A tryptophan flanked by prolines marks a loop in the binding site on our target, the prophage-encoded Holliday junction resolvase RusA from Paracoccaceae. A 73-residue minibinder meets this site with its first and third helices.

Target: MIVARIILPWPPSNLSPNGSQKGLRGKRASARAYKATCAAIMREKGRAVQKLPAGAVVERVTLTYCPPPRVRLNGYDFDNMGKRMKQGLDALAEAIGVDDGEWLELLQKRGERCRDGAVIVEIEVGE

Starting binder: MSSKEVREAYEALMEQVDELAKENGNFPADEVKAEIDKLLKDDGPYEGLLKASSLINRSAFDPEEAEEEEEEQ

The two are predicted to dock like this:
């Protein structure tokens, strides 16, 4: 059963694991900002992500990557995007109260391009 | 009625802008900060934070779109 669908911003490019050590303070600031922004979005009224009941099993988290204009779909891969999303997934794990190490499946998909870019997160919980 | 999370996200975005500006002299930090304030005022905390995050990304990380992406083939 899908219990949440959240639209998160496209993650900062400098969170890519392929980057150099140059700009480490900028990278740390980007990571902090992305996590805080995702956490705030998850707390927004009307879209709030709730802590799951004790014993709930997260069967699947699906990330659908909807790139902004001029980002080529072949110019990024799922490994890089998954790592760029780490702070967003950390915020999600905290919001639902289930560590990402306990999620049974993580599915990555390519979605339709949109003006600002987005990552759509869907959470599926067992009965 | 600002939530703690919205205030923390705002402060973190402003710090991100400051740190990126130290790394890139061409980054228009003052203009980006002003637009973030406008986005949060006009579009509210949810849509405003989404758009603010995207604005920083466009301003800092995709400069090649304006120069090198004219070749569509």
């Amino acid at each position: 059963m899908i219990v949440a669908r959240i639209i998160l911003p496209w993650p900062p490019s400098n969170l890519s694991p392929n980057g150099s050590q140059k700009g480490l303070r900028g990278k740390r600031a980007s990571a902090r900002a992305y996590k805080a922004t995702c956490a705030a979005i998850m707390r927004e009224k009307g879209r709030a992500v709730q802590k799951l009941p004790a014993g709930a099993v997260v069967e699947r988290v699906t990330l659908t990557y909807c790139p902004p204009p001029r980002v080529r779909l072949n110019g990024y891969d799922f490994d890089n995007m998954g790592k760029r999303m780490k702070q967003g997934l950390d915020a999600l794990a905290e919001a639902i109260g289930v560590d990402d190490g306990e999620w049974l499946e993580l599915l990555q998909k390519r979605g339709e391009r949109c003006r600002d870019g987005a990552v759509i997160v869907e959470i599926e919980v067992g009965e | 009625m600002s939530s703690k999370e919205v205030r923390e996200a705002y402060e973190a975005l402003m710090e991100q802008v400051d740190e990126l500006a130290k790394e890139n002299g061409n980054f228009p930090a003052d203009e980006v900060k002003a637009e973030i304030d406008k986005l949060l005022k006009d579009d509210g905390p949810y849509e405003g934070l989404l758009k603010a995050s995207s604005l920083i990304n466009r301003s800092a990380f995709d400069p090649e779109e304006a120069e090198e992406e004219e070749e569509e083939q």

Every structure and effect here comes from computational prediction, not from measurement. Each candidate is compared with the parent sequence, the best binder so far, and mutations always refer to the binder.

Q: Does p.Glu5Gln make a better or a worse binder?

A: Neither; it is predicted to stay comparable. In helix 1, Glu5 lies against the target's Ala40 and Arg43 and forms a salt bridge with the arginine. Gln5 keeps the packing without the charge, so that bridge seems dispensable. The parent sequence stays.

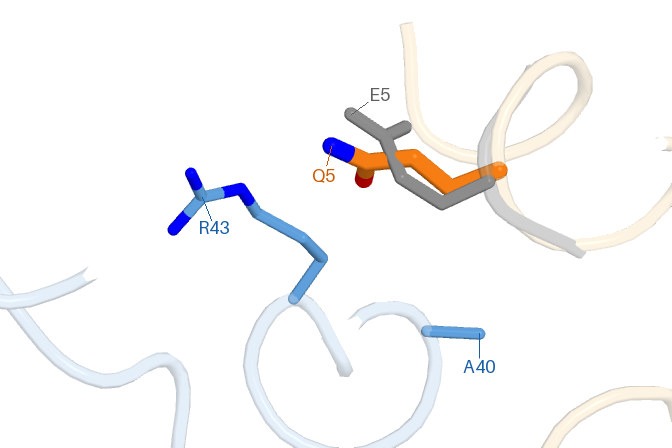
Position 5 with p.Glu5Gln beside Ala40 and Arg43, showing the old side chain in gray, the new in orange and target residues in blue. In every panel, a dashed line is a polar contact in that particular model; only those that persist from model to model count as bonds in the text.

Q: Does the p.Leu50Phe candidate bind more tightly or more loosely than the parent sequence?

A: More tightly, the prediction says. Leu50, in helix 3, touches the target's Leu8, Pro9 and Ile41. Phenylalanine keeps these and reaches Ile7 and Ala118, so its broad ring probably covers this hydrophobic patch more fully. Phe50 is carried forward.

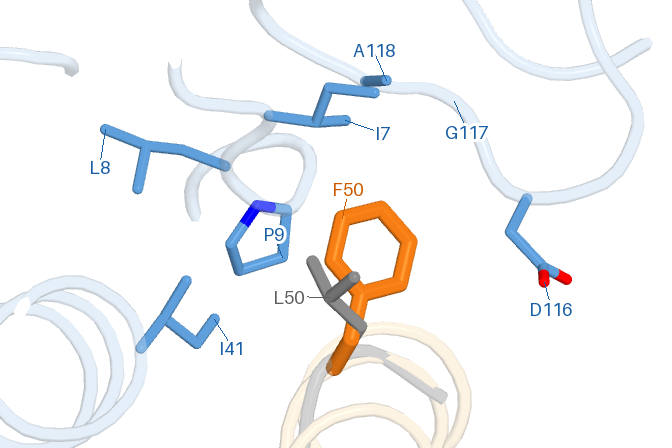
The p.Leu50Phe site among target Ile7, Leu8, Pro9, Ile41 and Ala118.

Q: With p.Glu19Leu/p.Glu23Asp/p.Asn57Asp/p.Glu65Lys, is binding tightened or loosened?

A: Greatly loosened, as modelled. In the parent sequence, Glu19 rests on the target's Ala29, Glu23 hydrogen-bonds to the backbone of Arg25 and Gly26, and Asn57 bonds to Ser13; Glu65 has no lasting partner. The candidate finds no reliable placement, so we cannot read new contacts or blame one mutation. It is dropped.

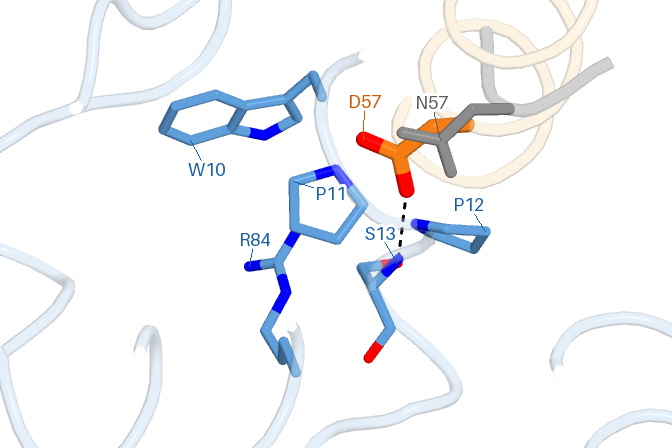
The p.Asn57Asp site near target Trp10, Pro11, Pro12 and Ser13.

Q: Is the binder better or worse for p.Ser53Gln/p.Ser54Ala/p.Glu70Tyr/p.Glu71Ala?

A: Better, by prediction. In helix 3, Ser53 touches only the target's Pro9, whereas the longer glutamine also reaches Pro12 and Tyr34. Ala54 leans on Asp116 as serine does, and binder positions 70 and 71 make no persistent contact before or after. Asn57 now bonds to the backbone of the target's Trp10 instead of that of Ser13. Glutamine's reach is a plausible cause, but it is not tested alone. All four mutations enter the parent sequence.

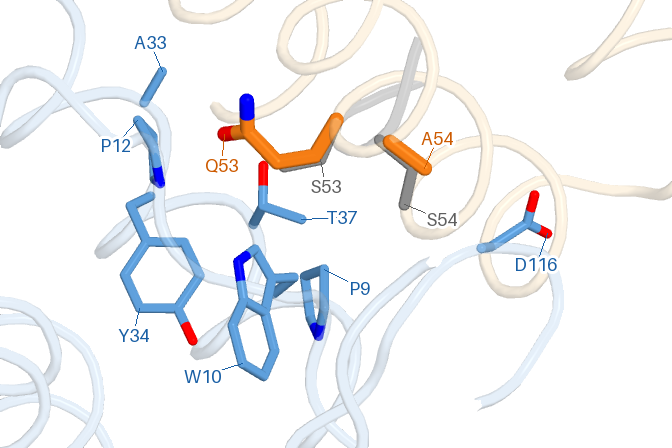
The p.Ser53Gln/p.Ser54Ala pair with target Pro9, Pro12, Tyr34 and Asp116.

Q: Would p.Ala66Ile/p.Glu68Asp give a tighter or a looser complex?

A: Neither; expected binding is about the same. Near the binder's C-terminus, Ala66 and Glu68 only graze the target's Arg70, with Ala66 also brushing Arg72. Their replacements hold no contact, and there is apparently little to lose. Neither is kept.

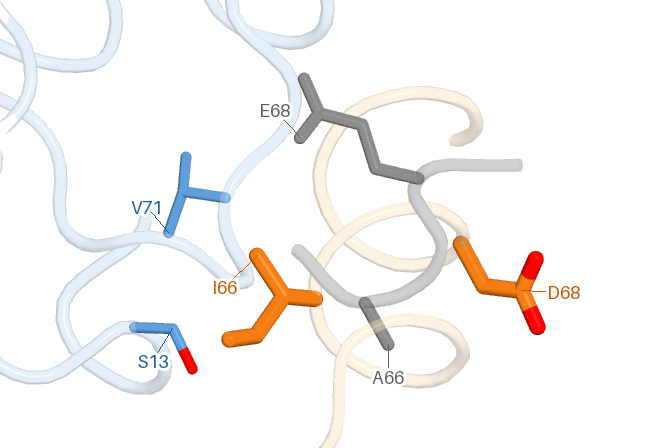
The p.Ala66Ile/p.Glu68Asp pair near target Ser13 and Val71, with the old binder laid onto the new pose.

Q: Does p.Ala9Phe/p.Arg58Gln tighten or loosen binding?

A: It loosens predicted binding sharply. Ala9 sits against the target's Ala36; phenylalanine spreads onto Ala40, while the binder's Glu5 loses Ala40 and Arg43. In helix 3, neutral Gln58 barely reaches the target's Asp116, with which Arg58 forms a salt bridge. Crowding, the lost charge pair or both could be responsible. The parent sequence stands.

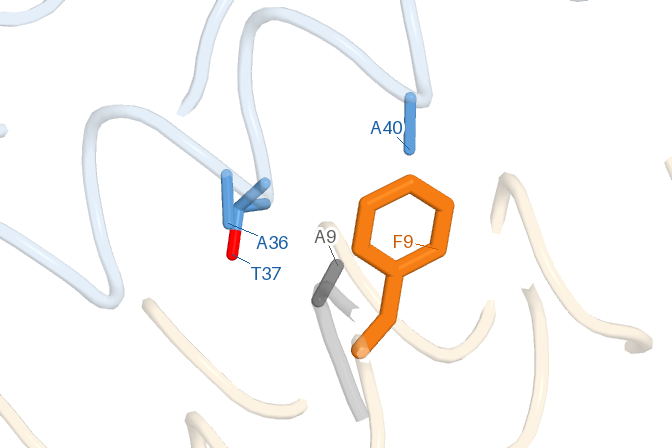
The p.Ala9Phe site facing target Ala36, Thr37 and Ala40.

Q: Can you judge whether p.Asp62Glu makes the binder better or worse?

A: Neither; the computed result is comparable. Asp62 skims the target's Ser13, and the longer glutamate skims Trp10, Pro68 and Arg70. The neighbouring Phe61 settles against the target's Pro12, Ser13 and Asn14, to no evident advantage. Asp62 remains.

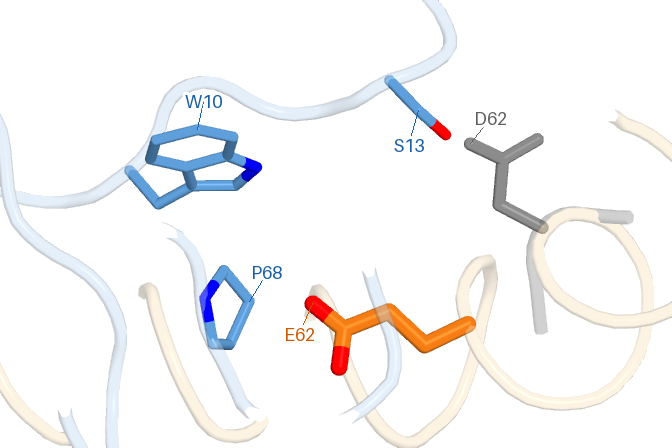
The p.Asp62Glu site near target Trp10, Ser13 and Pro68.

Q: Does p.Phe50Tyr/p.Glu64Gln hold the target more tightly or more loosely?

A: About as well, in the model. Tyr50 keeps most of phenylalanine's packing, gives up the target's Ala118 and adds hydrogen bonds to the backbone of Leu8 and Gly117. Burying a hydroxyl costs its bonds to water, which may cancel the gain. Binder position 64 stays unengaged, and the pair is set aside.

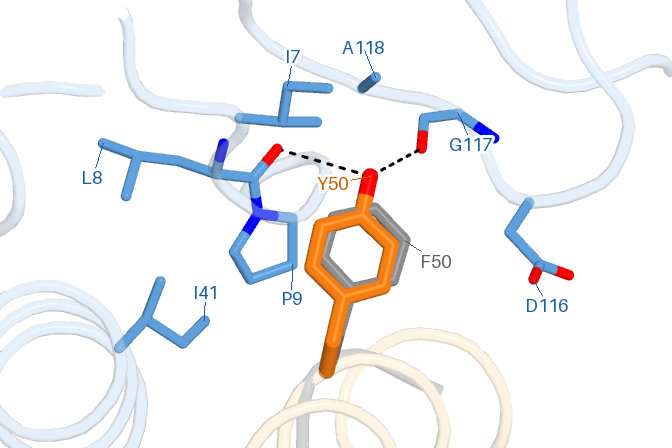
The p.Phe50Tyr site among target Ile7, Leu8, Pro9, Ile41 and Gly117.

Q: With p.Ala12Tyr/p.Phe50Leu/p.Ala54Ile/p.Asp62His, is the grip tightened or loosened?

A: Loosened, by the look of the prediction. The binder shifts, and Leu50 retains only the target's Pro9 and Ile41. Tyr12 adds Ala36 to alanine's contacts with Arg32 and Ala33, Ile54 still meets Asp116, and His62 has no stable partner. Losing the ring is a reasonable suspect, given the earlier comparison at position 50, though the others may contribute. None is adopted.

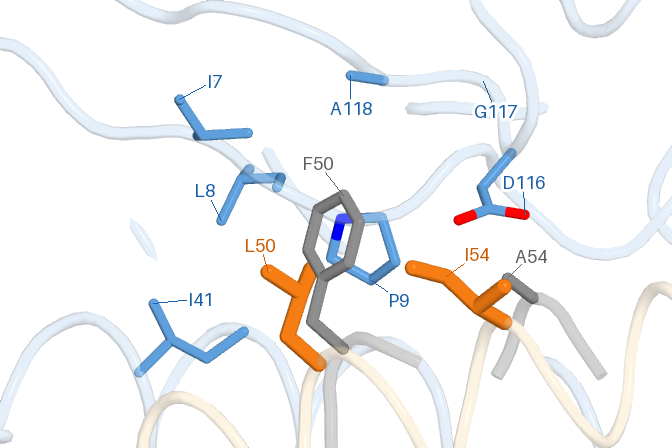
The p.Phe50Leu/p.Ala54Ile pair with target Ile7, Leu8, Pro9, Ile41 and Asp116.

Q: Does p.Ala60Met yield a better or a worse binder?

A: A comparable one, computationally. Ala60 has no regular contact, while methionine stretches from helix 3 to the target's Pro12 and Asn14. The contacts do not explain why this extra packing brings no benefit. We keep alanine.

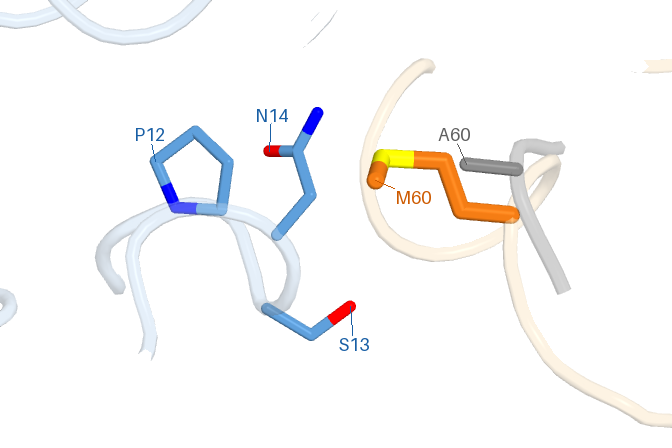
The p.Ala60Met site beside target Pro12, Ser13 and Asn14.

Q: Is binding tighter or looser with p.Gln16Tyr/p.Ala54Gly/p.Asn57Met/p.Ala66Ser?

A: Far looser, as predicted, and the binder moves. Tyr16 preserves glutamine's packing on the target's Ala29, Ser30 and Ala33, and its hydrogen bond to Ser30. Ser66 remains peripheral. However, Gly54 loses Asp116, and Met57 merely rests on Trp10 where asparagine bonds to its backbone. Glycine also tends to destabilize helices, so several causes are possible. The candidate is discarded.

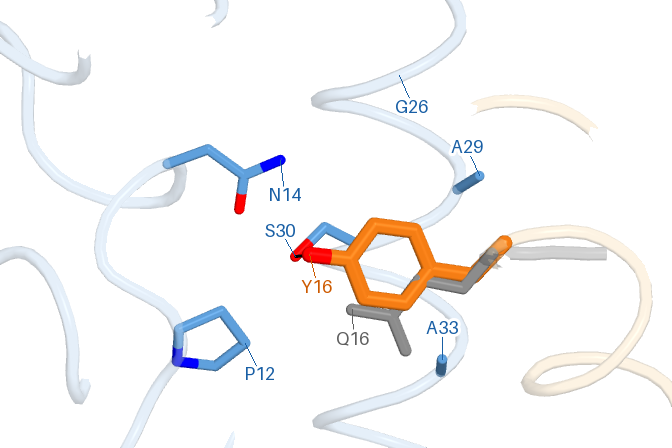
The p.Gln16Tyr site against target Ala29, Ser30 and Ala33.

Q: What does p.Glu5Pro/p.Ala54Ile do to the strength of binding?

A: Seemingly little, according to the model. Pro5 still meets the target's Ala40 and Arg43, again suggesting that the salt bridge is optional. Ile54 adds Pro9 to alanine's contact with Asp116, but the binder's Phe50 loses Ala118, perhaps an even exchange. The parent sequence is unchanged.

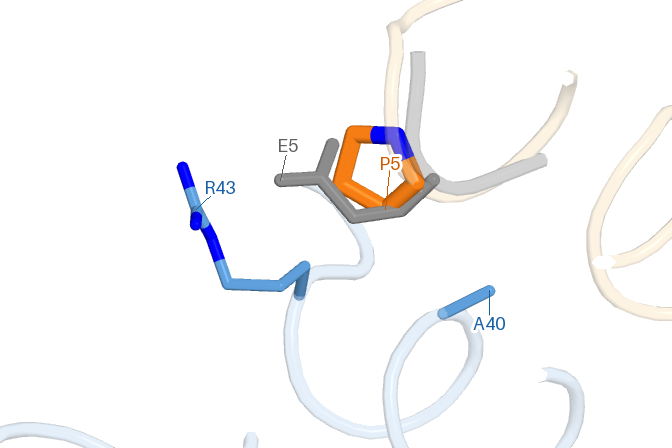
The p.Glu5Pro site beside target Ala40 and Arg43.

Q: Does p.Asp62Asn leave us with a better or a worse binder?

A: Neither; the prediction is much the same. Asparagine removes the charge and loses aspartate's faint touch on the target's Ser13. In this parent sequence, position 62 seems to contribute little, and aspartate stays.

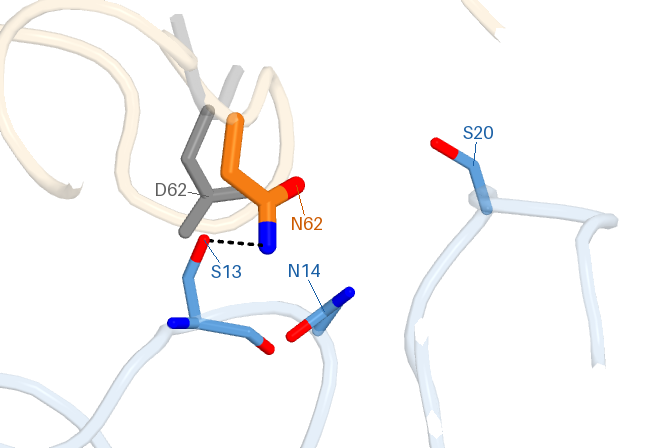
The p.Asp62Asn site near target Ser13, Asn14 and Ser20.

Q: Does the p.Ala9Glu/p.Glu65Asp candidate bind more tightly or more loosely?

A: It is expected to bind about as well. Glu9 keeps the target's Ala36 and takes over Ala40 and the Arg43 salt bridge from the binder's Glu5. Glu65, modelled here against the target's Ser13 and paired with Arg84, becomes a shorter aspartate that only brushes Ser13. Contacts are traded without apparent gain, and neither mutation is retained.

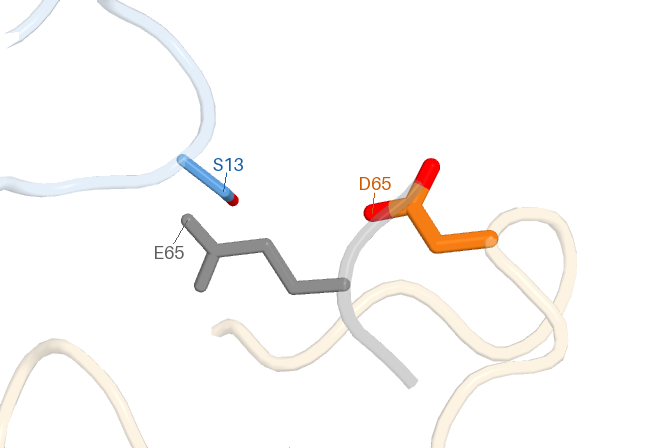
The p.Glu65Asp site near target Ser13, with the old binder laid onto the new pose.

Q: With p.Asn57Met alone, is binding tightened or loosened?

A: Severely loosened, in the prediction. Asn57 hydrogen-bonds from helix 3 to the backbone of the target's Trp10, and with methionine no trustworthy pose emerges. That bond probably anchors the helix. A neutral amide can both donate and accept hydrogen bonds, which neither methionine nor charged aspartate can match, and this fits every candidate that alters position 57. Asparagine stays.

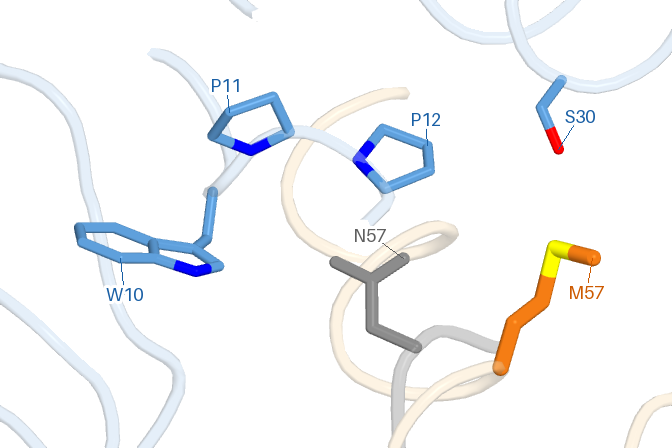
The p.Asn57Met site by target Trp10, Pro11 and Pro12, with the variant laid onto the earlier design's pose.

Q: Does p.Phe61Gln/p.Pro63Ala make a better or a worse binder?

A: A better one, as computed. Phe61 has no consistent partner in the parent sequence, whereas Gln61 lies against the target's Arg70 and hydrogen-bonds to it. The binder's Asp62 and Glu65 also gain salt bridges to that arginine. Position 63 makes no steady contact either way, but removing proline may let helix 3 present these residues more regularly. The two mutations cannot be credited separately, and both are kept.

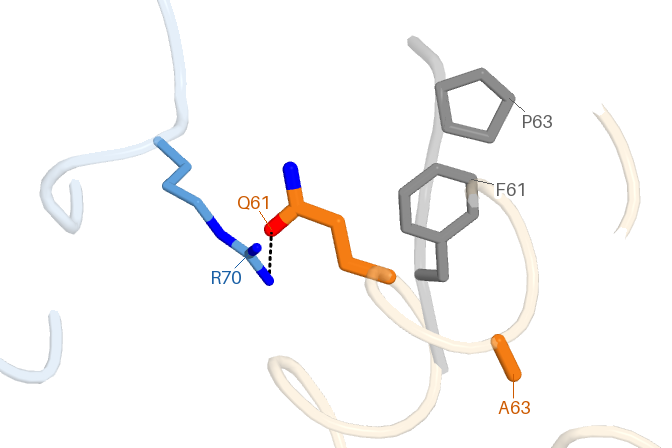
The p.Phe61Gln/p.Pro63Ala pair with target Arg70.

This candidate is the best overall. It carries p.Leu50Phe/p.Ser53Gln/p.Ser54Ala/p.Phe61Gln/p.Pro63Ala/p.Glu70Tyr/p.Glu71Ala and is predicted to bind far better than the start, with a confidently modelled interface.

Final binder: MSSKEVREAYEALMEQVDELAKENGNFPADEVKAEIDKLLKDDGPYEGLFKAQALINRSAQDAEEAEEEYAEQ

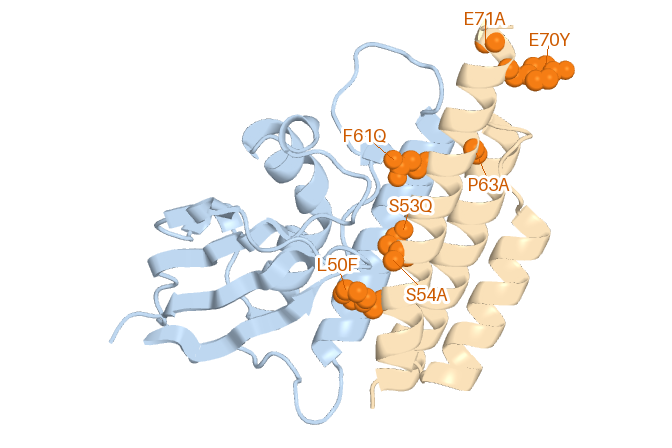
The whole final complex, with the target pale blue, the binder pale orange and side chains that differ from the start as orange spheres.

So what does this target want? The predictions favor an aromatic ring at binder position 50, over the target's Ile7, Leu8, Pro9 and Ile41, and asparagine at 57, bonded to the Trp10 backbone. With less certainty, since these are tested only in groups, they favor glutamine at 53 reaching Pro12 and Tyr34, arginine at 58 opposite Asp116, and a polar 61 with acidic 62 and 65 around Arg70.

Along helix 1, the favored design sets alanines at 9 and 12 against the target's helix, Gln16 on its Ser30, and glutamates at 15 and 19 beside its Arg32 and Arg25. Binder position 5 is tolerant, and extra contacts at 60 bring no predicted gain. Above all, the predictions argue against replacing Asn57 or returning position 50 to leucine, and they suggest caution with glycine at 54 or a bulky 9 combined with a neutral 58.